# Reviewing a minibinder for a bacterial SCP2 domain-containing protein

A phenylalanine, set among leucines in a helical stretch, distinguishes this site on a bacterial SCP2 domain-containing protein. Beside it run a polar loop and strands bearing a tyrosine and several lysines. All structures here were modelled, and all effects on binding were predicted from those models, not measured.

Target sequence: MIADIFASLDQHFQPQALQKPQSYYFSIDDQKKTVLLSPEGCRVEEGKTLENADCVCKTSAEFFLKVWNDCYQPSLSDFLTGRIKSNNPDMLKLFLRAFSK

Starting binder, 92 residues: SLREIIRKAKEALEAAKEGDEEALDEVEAYFEEFAELLEDDEERYEKILKRYSKVMNKIDDEDGEDKYEDKVKFDEELLEELEEEVEEEENN

Predicted starting complex, target first:
Amino acid sequence: MIADIFASLDQHFQPQALQKPQSYYFSIDDQKKTVLLSPEGCRVEEGKTLENADCVCKTSAEFFLKVWNDCYQPSLSDFLTGRIKSNNPDMLKLFLRAFSK
Amino acid sequence: SLREIIRKAKEALEAAKEGDEEALDEVEAYFEEFAELLEDDEERYEKILKRYSKVMNKIDDEDGEDKYEDKVKFDEELLEELEEEVEEEENN
């Protein structure tokens, strides 16, 4: 389920949501994905292929599916309690908007 | 009040540092209360989010297991930043 979402990201990517290239690293339970977004497209790589992605996100598969499938917006309490972790919550919100979430 | 929530969270954190795992759950429940009081205050919300990001940038190992000690350390650093933000606002 997580792997399927990331495998189809390019089909839903809205490049108008971005003004510059941005890199993401997602650690979702056992799924590790590097995502490169730019106005030219979306590229997904397996594992950690960049040492210093612009935005890092760690969460559970359950929480990610809630965000992705149910359009749930992560709240401040979700971050403070650690249900979802990111060094750049604003960039994470941009990621979600780039896929209409 | 935010100050009272911070005080209670600090008491629970001390018990969690001594190994009381239920006290760690209490710390995080107080973080949830803290966030609820900020629901309508965008300026404070943004300041807290910046403090959170500061704590997160100190953490290097996103792929590591979530060990009890690592959770305690994260919550302790976060609580320190939340306390600083509350104190700054009272001094202004």

Each round made substitutions in the parent sequence, the best binder up to that point, and was compared with it.

## Round 1: N57H and D63G

The binder's Asn57, in helix 3, hydrogen-bonded to target Asn87, while its loop residue Asp63 hydrogen-bonded to and lay against target Tyr25. The variant ranked level with the parent sequence and was not kept. His57 only grazed Asn87 and Gly63 had no stable partner, suggesting that the original contacts contributed little at this stage.

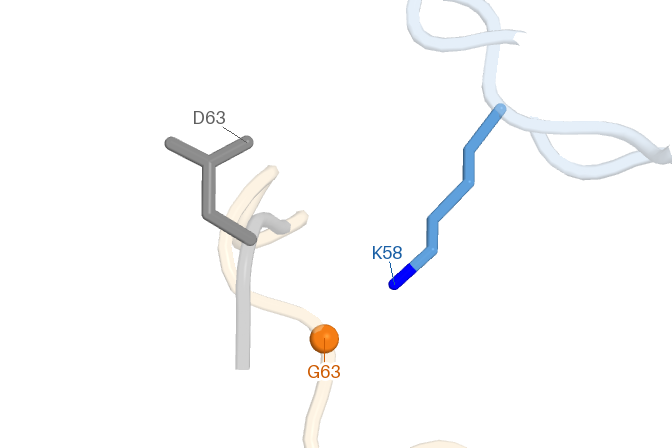
D63G near target Lys58, with the old binder laid onto the new pose; the old side chain is gray, the new residue orange and the target blue. Dashes in these pictures mark polar contacts in a single prediction; the description keeps to bonds found in a majority of the models.

## Round 2: E32K

Binder Glu32, in helix 2, rested on target Ser77 and formed a salt bridge with Arg83. Reversing its charge left the ranking about the same, so the parent sequence stayed. Lys32 merely brushed the target's Ser77 and Thr81. The bridge was apparently dispensable, as solvent-exposed ion pairs often are.

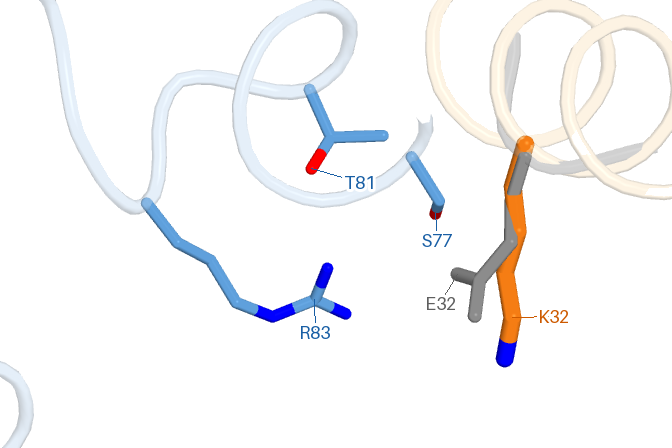
E32K beside target Ser77, Thr81 and Arg83.

## Round 3: E62A

In the binder's loop, Glu62 paired with target Lys48, leaned on Val56 and hydrogen-bonded through its backbone to Lys58. Alanine scored on a par with it and was not adopted. Only the packing on target Val56 remained, so the polar contacts seemed to offer little net benefit.

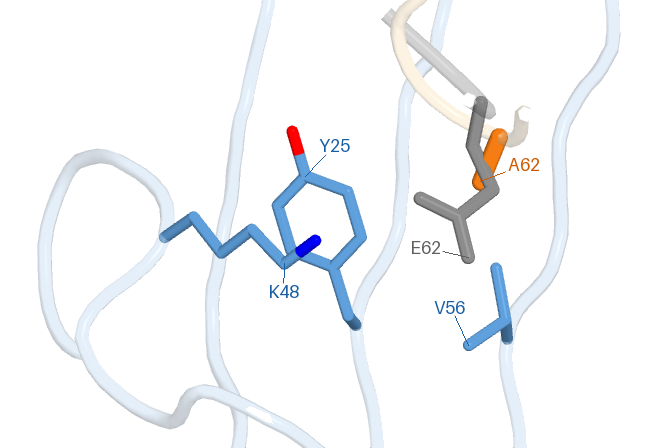
E62A with target Tyr25, Lys48 and Val56.

## Round 4: L49V

Leu49, in binder helix 3, lay against target Leu76 and Pro89. The substitution made no appreciable difference to the ranking and was set aside. The shorter valine reached only Pro89, but its remaining hydrophobic contact may have sufficed.

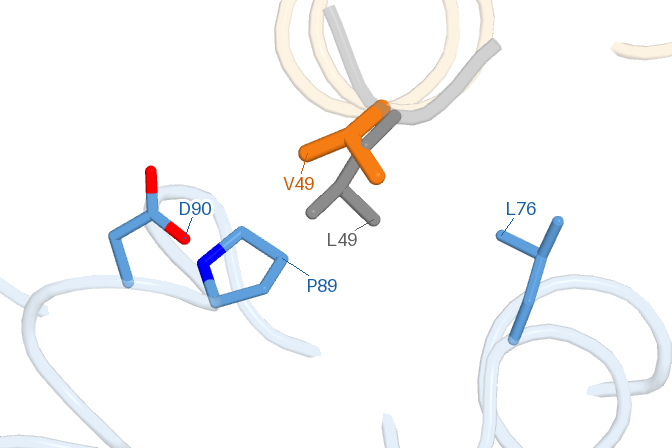
L49V near target Leu76, Pro89 and Asp90.

## Round 5: L78I

From helix 4, binder Leu78 touched target Leu80. Isoleucine ranked about equally, leaving the parent sequence in place. It preserved that contact, as might be expected of a similar side chain. Binder Phe31 also reached target Thr81, and binder Phe74 met Gly82 and Lys85, without evident gain.

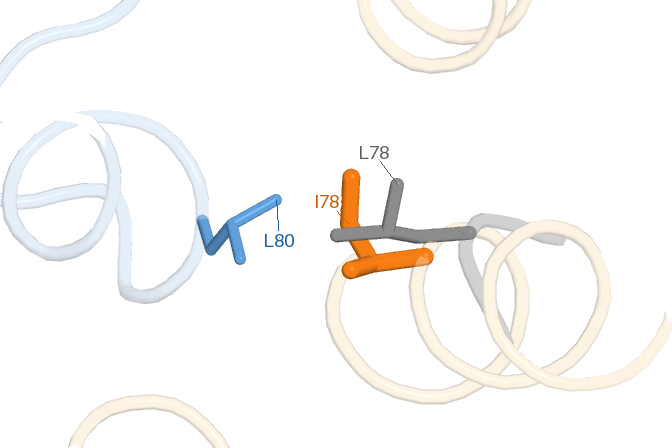
L78I against target Leu80.

## Round 6: K10R and E62A

Lys10, in binder helix 1, had no lasting target contact, whereas Glu62 engaged the target's Lys48, Val56 and Lys58. The pair scored alongside the parent sequence and was dropped. Arg10 likewise found no partner. This time Ala62 rested on target Tyr25, with backbone hydrogen bonds to Ser27 and Lys58, hinting that the loop could settle in several comparable ways.

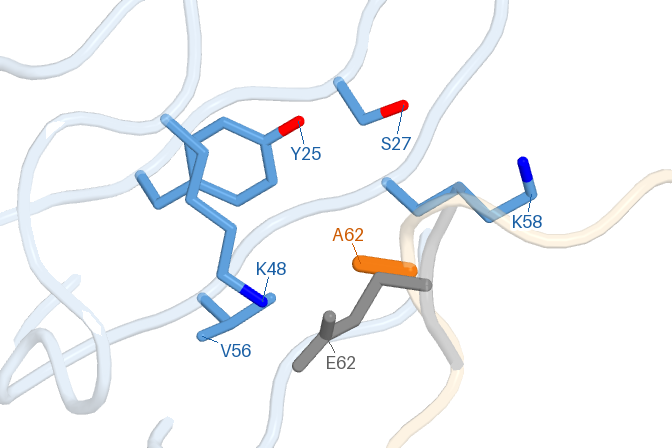
E62A among target Tyr25, Ser27, Lys48, Val56 and Lys58.

## Round 7: D66V and L78F

The binder's loop residue Asp66 skimmed target Lys58 and Lys85, and its Leu78 met target Leu80. Predicted binding was essentially unchanged, and neither substitution was retained. Val66 stayed peripheral and Phe78 still touched Leu80, so position 78 appeared to have room for a ring.

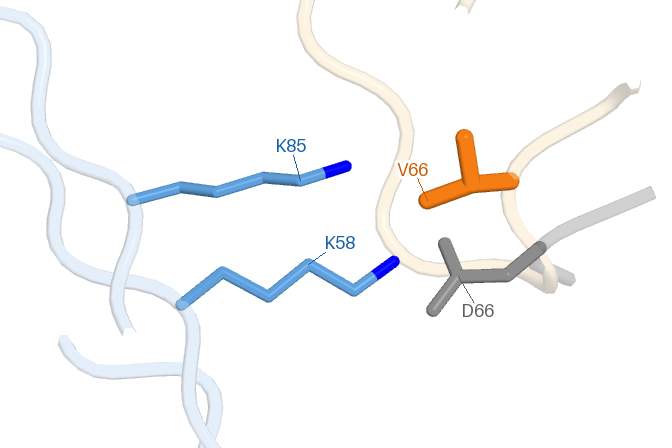
D66V near target Lys58 and Lys85.

## Round 8: L49V and L78P

Both binder leucines met hydrophobic target residues: Leu49 touched Leu76 and Pro89, and Leu78 touched Leu80. This variant ranked far worse and was discarded. It could not be placed reliably on the target, so its contacts are unknown. Since L49V alone had been tolerated, the likely cause was proline breaking the backbone hydrogen bonding of helix 4, though L78P was never tried alone.

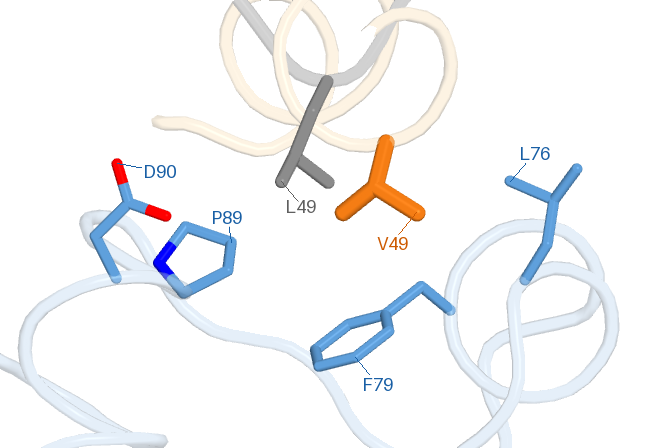
L49V with target Leu76, Phe79, Pro89 and Asp90.

## Round 9: E32K and D66E

Binder Glu32 contacted target Ser77 and Arg83, while binder Asp66 hardly reached Lys58 and Lys85. The ranking held about steady, as did the parent sequence. Lys32 again lost the bridge to Arg83, and the longer Glu66 formed one with target Lys85. Together with round 2, this suggested that neither ion pair mattered much.

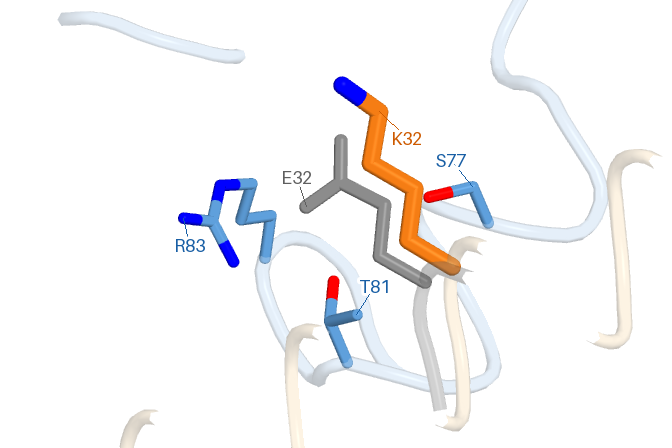
E32K near target Ser77, Thr81 and Arg83.

## Round 10: E62V

Binder Glu62 still had its salt bridge to target Lys48, packing on Val56 and backbone bond to Lys58. With valine, the design scored far above the parent sequence and replaced it.

Val62 nestled against target Tyr25 and Lys58. Around it, binder Asp61 took over the bridge to Lys48, Asp63 gained a hydrogen bond to target Ser27, and Asp66 paired with Lys58, although binder Leu49 slipped off Pro89. Removing the charge could not be the whole explanation, because alanine had brought no gain. The larger, branched valine probably covered the strand surface better and steadied the loop, positioning its acidic neighbors.

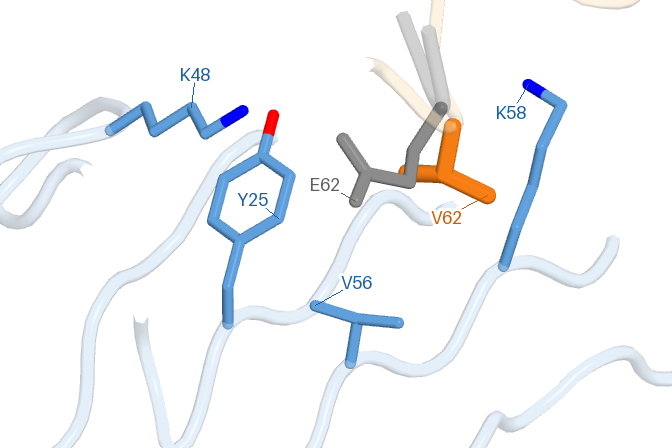
E62V among target Tyr25, Lys48, Val56 and Lys58.

## Round 11: E32D and Y52M

In the parent sequence, now carrying Val62, Glu32 met target Ser77 and Arg83. Tyr52, in binder helix 3, covered target Phe79, Leu80 and Pro89 and hydrogen-bonded to the Ser86 backbone. The variant was expected to be a much weaker binder and was rejected.

Asp32 kept the salt bridge and hydrogen-bonded to Ser77, but Met52 held only Pro89. Binder Ile48 also left target Leu76 and Leu80. Losing the tyrosine's ring and hydroxyl was the more plausible cause, although the substitutions were not separated.

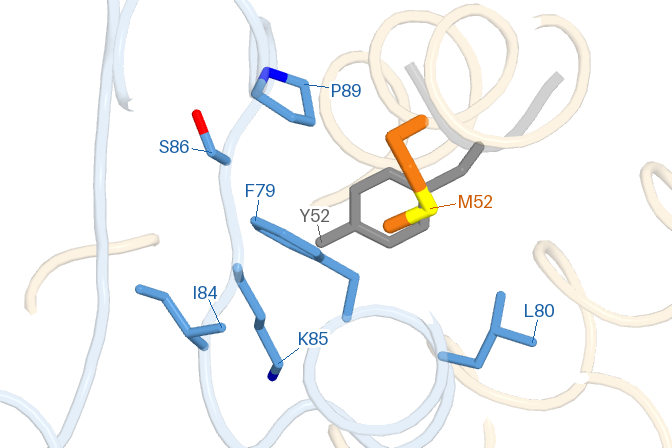
Y52M with target Phe79, Leu80, Ile84, Lys85, Ser86 and Pro89.

## Round 12: M56H and N57H

Met56, in binder helix 3, lay along target Lys85, Ser86 and Asn87, and neighboring Asn57 hydrogen-bonded to Asn87. The double histidine scored far below the parent sequence and went no further.

His56 retained only Ser86, His57 scarcely reached Asn87, and the salt bridges from binder Asp61 and Asp66 disappeared. A rigid, polar ring may have followed the target loop less well than methionine. N57H had been tolerated in round 1, but in a different background, so it could not be cleared.

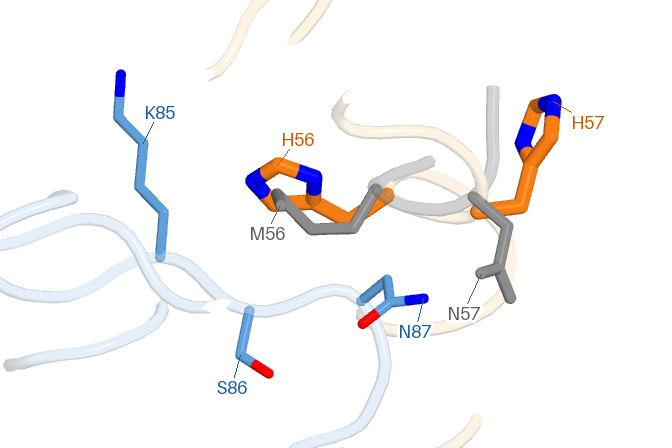
M56H and N57H beside target Lys85, Ser86 and Asn87.

## Round 13: D63Y and D66S

Binder Asp63 rested on target Tyr25, hydrogen-bonded to it and Ser27, and paired with target Lys32. Binder Asp66 paired with Lys58. Replacing both ranked worse, and the parent sequence stood.

Tyr63 lay against target Tyr25, Lys48 and Val56, while Ser66 hydrogen-bonded to Lys85. Binder Val62 lost Tyr25, and Asp61 lost Lys48. Added bulk and reduced negative charge probably unsettled the loop on this lysine-rich surface.

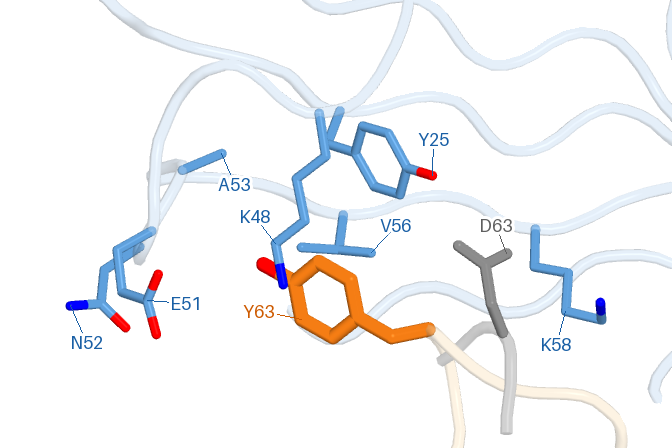
D63Y with target Tyr25, Lys48, Glu51, Asn52, Ala53, Val56 and Lys58.

## Round 14: Y52F and M56F

Binder Tyr52 spanned target Phe79, Leu80 and Pro89 and bonded to the Ser86 backbone, while binder Met56 followed Lys85 through Asn87. The result ranked far worse and was not carried forward.

Lacking the hydroxyl, Phe52 lost the hydrogen bond and touched only Phe79. Phe56 kept methionine's partners and added target Val56, but binder Asn57 lost its bond to Asn87, and Asp61 and Asp66 lost their bridges. Either the missing hydroxyl or the bulkier ring at 56 could have shifted helix 3.

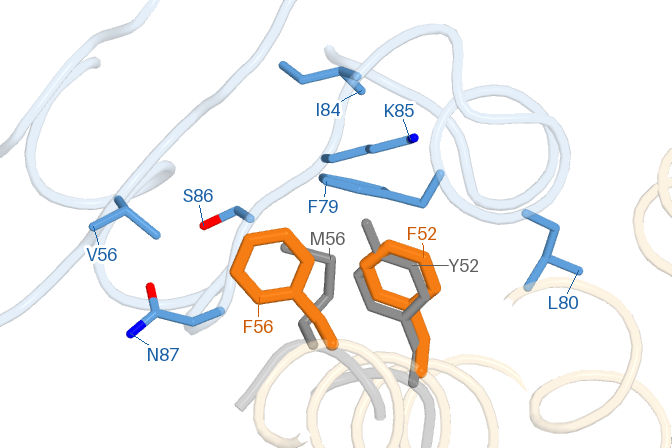
Y52F and M56F with target Val56, Phe79, Leu80, Ile84, Lys85, Ser86 and Asn87.

## Round 15: D63Y and L78W

Binder Asp63 engaged target Tyr25, Ser27 and Lys32, and binder Leu78 touched target Leu80. A much weaker binder was predicted, so both substitutions were abandoned.

Tyr63 moved to the target's Val56, Lys58, Lys85 and Ser86, hydrogen-bonding to the Asn87 backbone. Trp78 stayed on Leu80, but binder Leu38 and Leu49 left Leu76, and binder Ile48 left Leu80. The large rings together may have pushed the helices out of their hydrophobic fit.

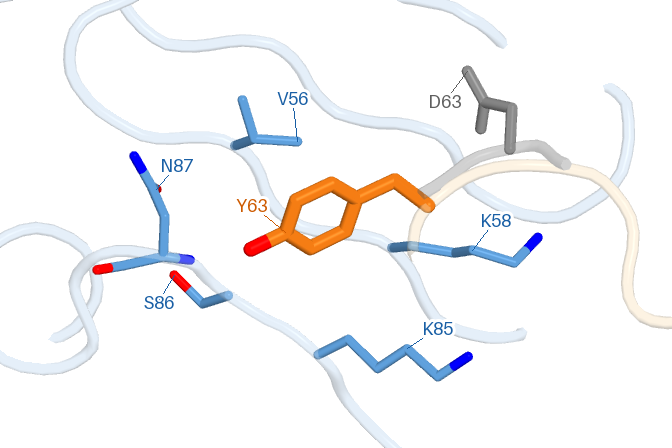
D63Y near target Val56, Lys58, Lys85, Ser86 and Asn87, with the old binder laid onto the new pose.

## Round 16: E28L and Y45A

Glu28, in binder helix 2, made only glancing contact with target Thr81, and Tyr45, in helix 3, leaned on target Leu76. This variant scored above the parent sequence and succeeded it.

Leu28 settled onto Thr81, while Ala45 all but released Leu76. Binder Leu49 reached target Phe79, and Asp63 replaced Asp66 as the partner of target Lys58. Leucine may have suited the threonine's methyl group, or the smaller alanine may have let helix 3 seat better. Neither was tested alone.

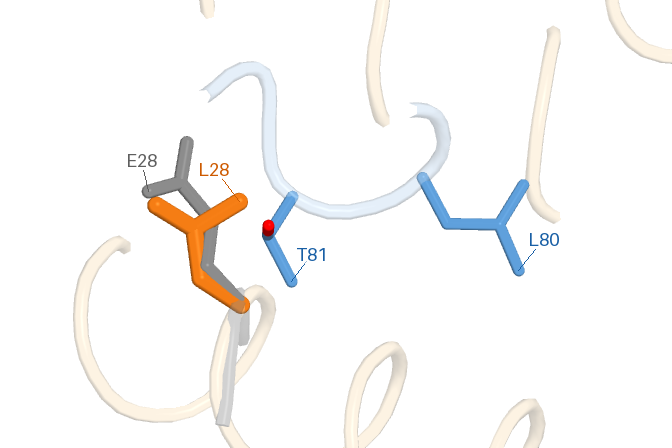
E28L beside target Leu80 and Thr81.

## Round 17: A35G and M56F

Ala35, in binder helix 2, sat against target Leu76 and Ser77, and binder Met56 lay along Lys85, Ser86 and Asn87. The pair ranked worse, and the parent sequence was retained.

Gly35 barely met the target. Phe56 again added target Val56, and binder Asn57 again lost its bond to Asn87, while binder Tyr52 left Leu80. Glycine could have loosened helix 2, and the repeated loss at Asn87 suggested crowding by phenylalanine.

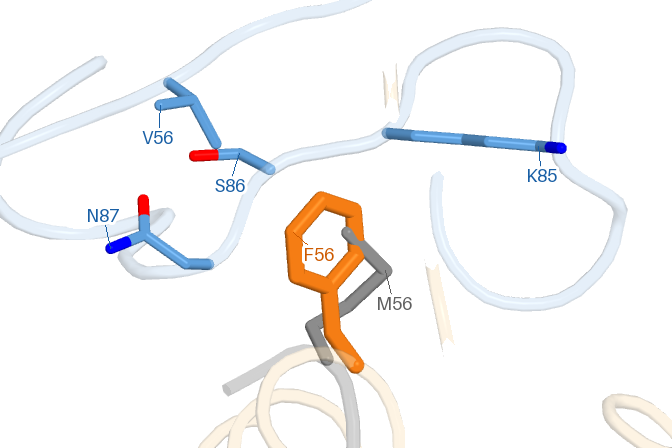
M56F with target Val56, Lys85, Ser86 and Asn87.

## The resulting design

The best design, from round 16, carried E28L, Y45A and E62V. It ranked far better than the start, and its interface was predicted with confidence.

Final sequence: SLREIIRKAKEALEAAKEGDEEALDEVLAYFEEFAELLEDDEERAEKILKRYSKVMNKIDDVDGEDKYEDKVKFDEELLEELEEEVEEEENN

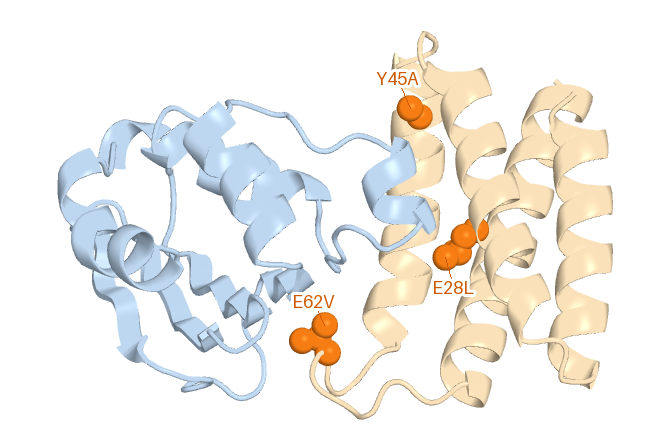
The final complex, with the target pale blue, the binder pale orange and side chains that differ from the start as orange spheres.

## What the target wants

The predictions favored hydrophobic cover for the target's Leu76, Phe79, Leu80 and Pro89, supplied by binder Phe31, Ala35, Leu38, Ile48, Leu49, Tyr52 and Leu78. Position 78 tolerated isoleucine or, in a paired change, phenylalanine. Leucine at 28, against target Thr81, was favored together with alanine at 45.

Along the target's loop from Lys85 to Asn87, the models preferred binder Tyr52 with its hydroxyl, a flexible Met56 and a hydrogen-bonding Asn57, though this evidence came from paired substitutions. On the strands, the clearest predicted gain came from valine at binder position 62, against target Tyr25 and Lys58, with aspartates at 61 and 63 to meet nearby lysines.

The predictions disfavored variants with proline or tryptophan at binder position 78, glycine at 35, methionine or phenylalanine at 52, a ring at 56, or tyrosine at 63, each seen only alongside another substitution. Salt bridges to target Arg83 or Lys85 made little predicted difference, and the computed ranking responded more to a snug fit than to an extra ion pair.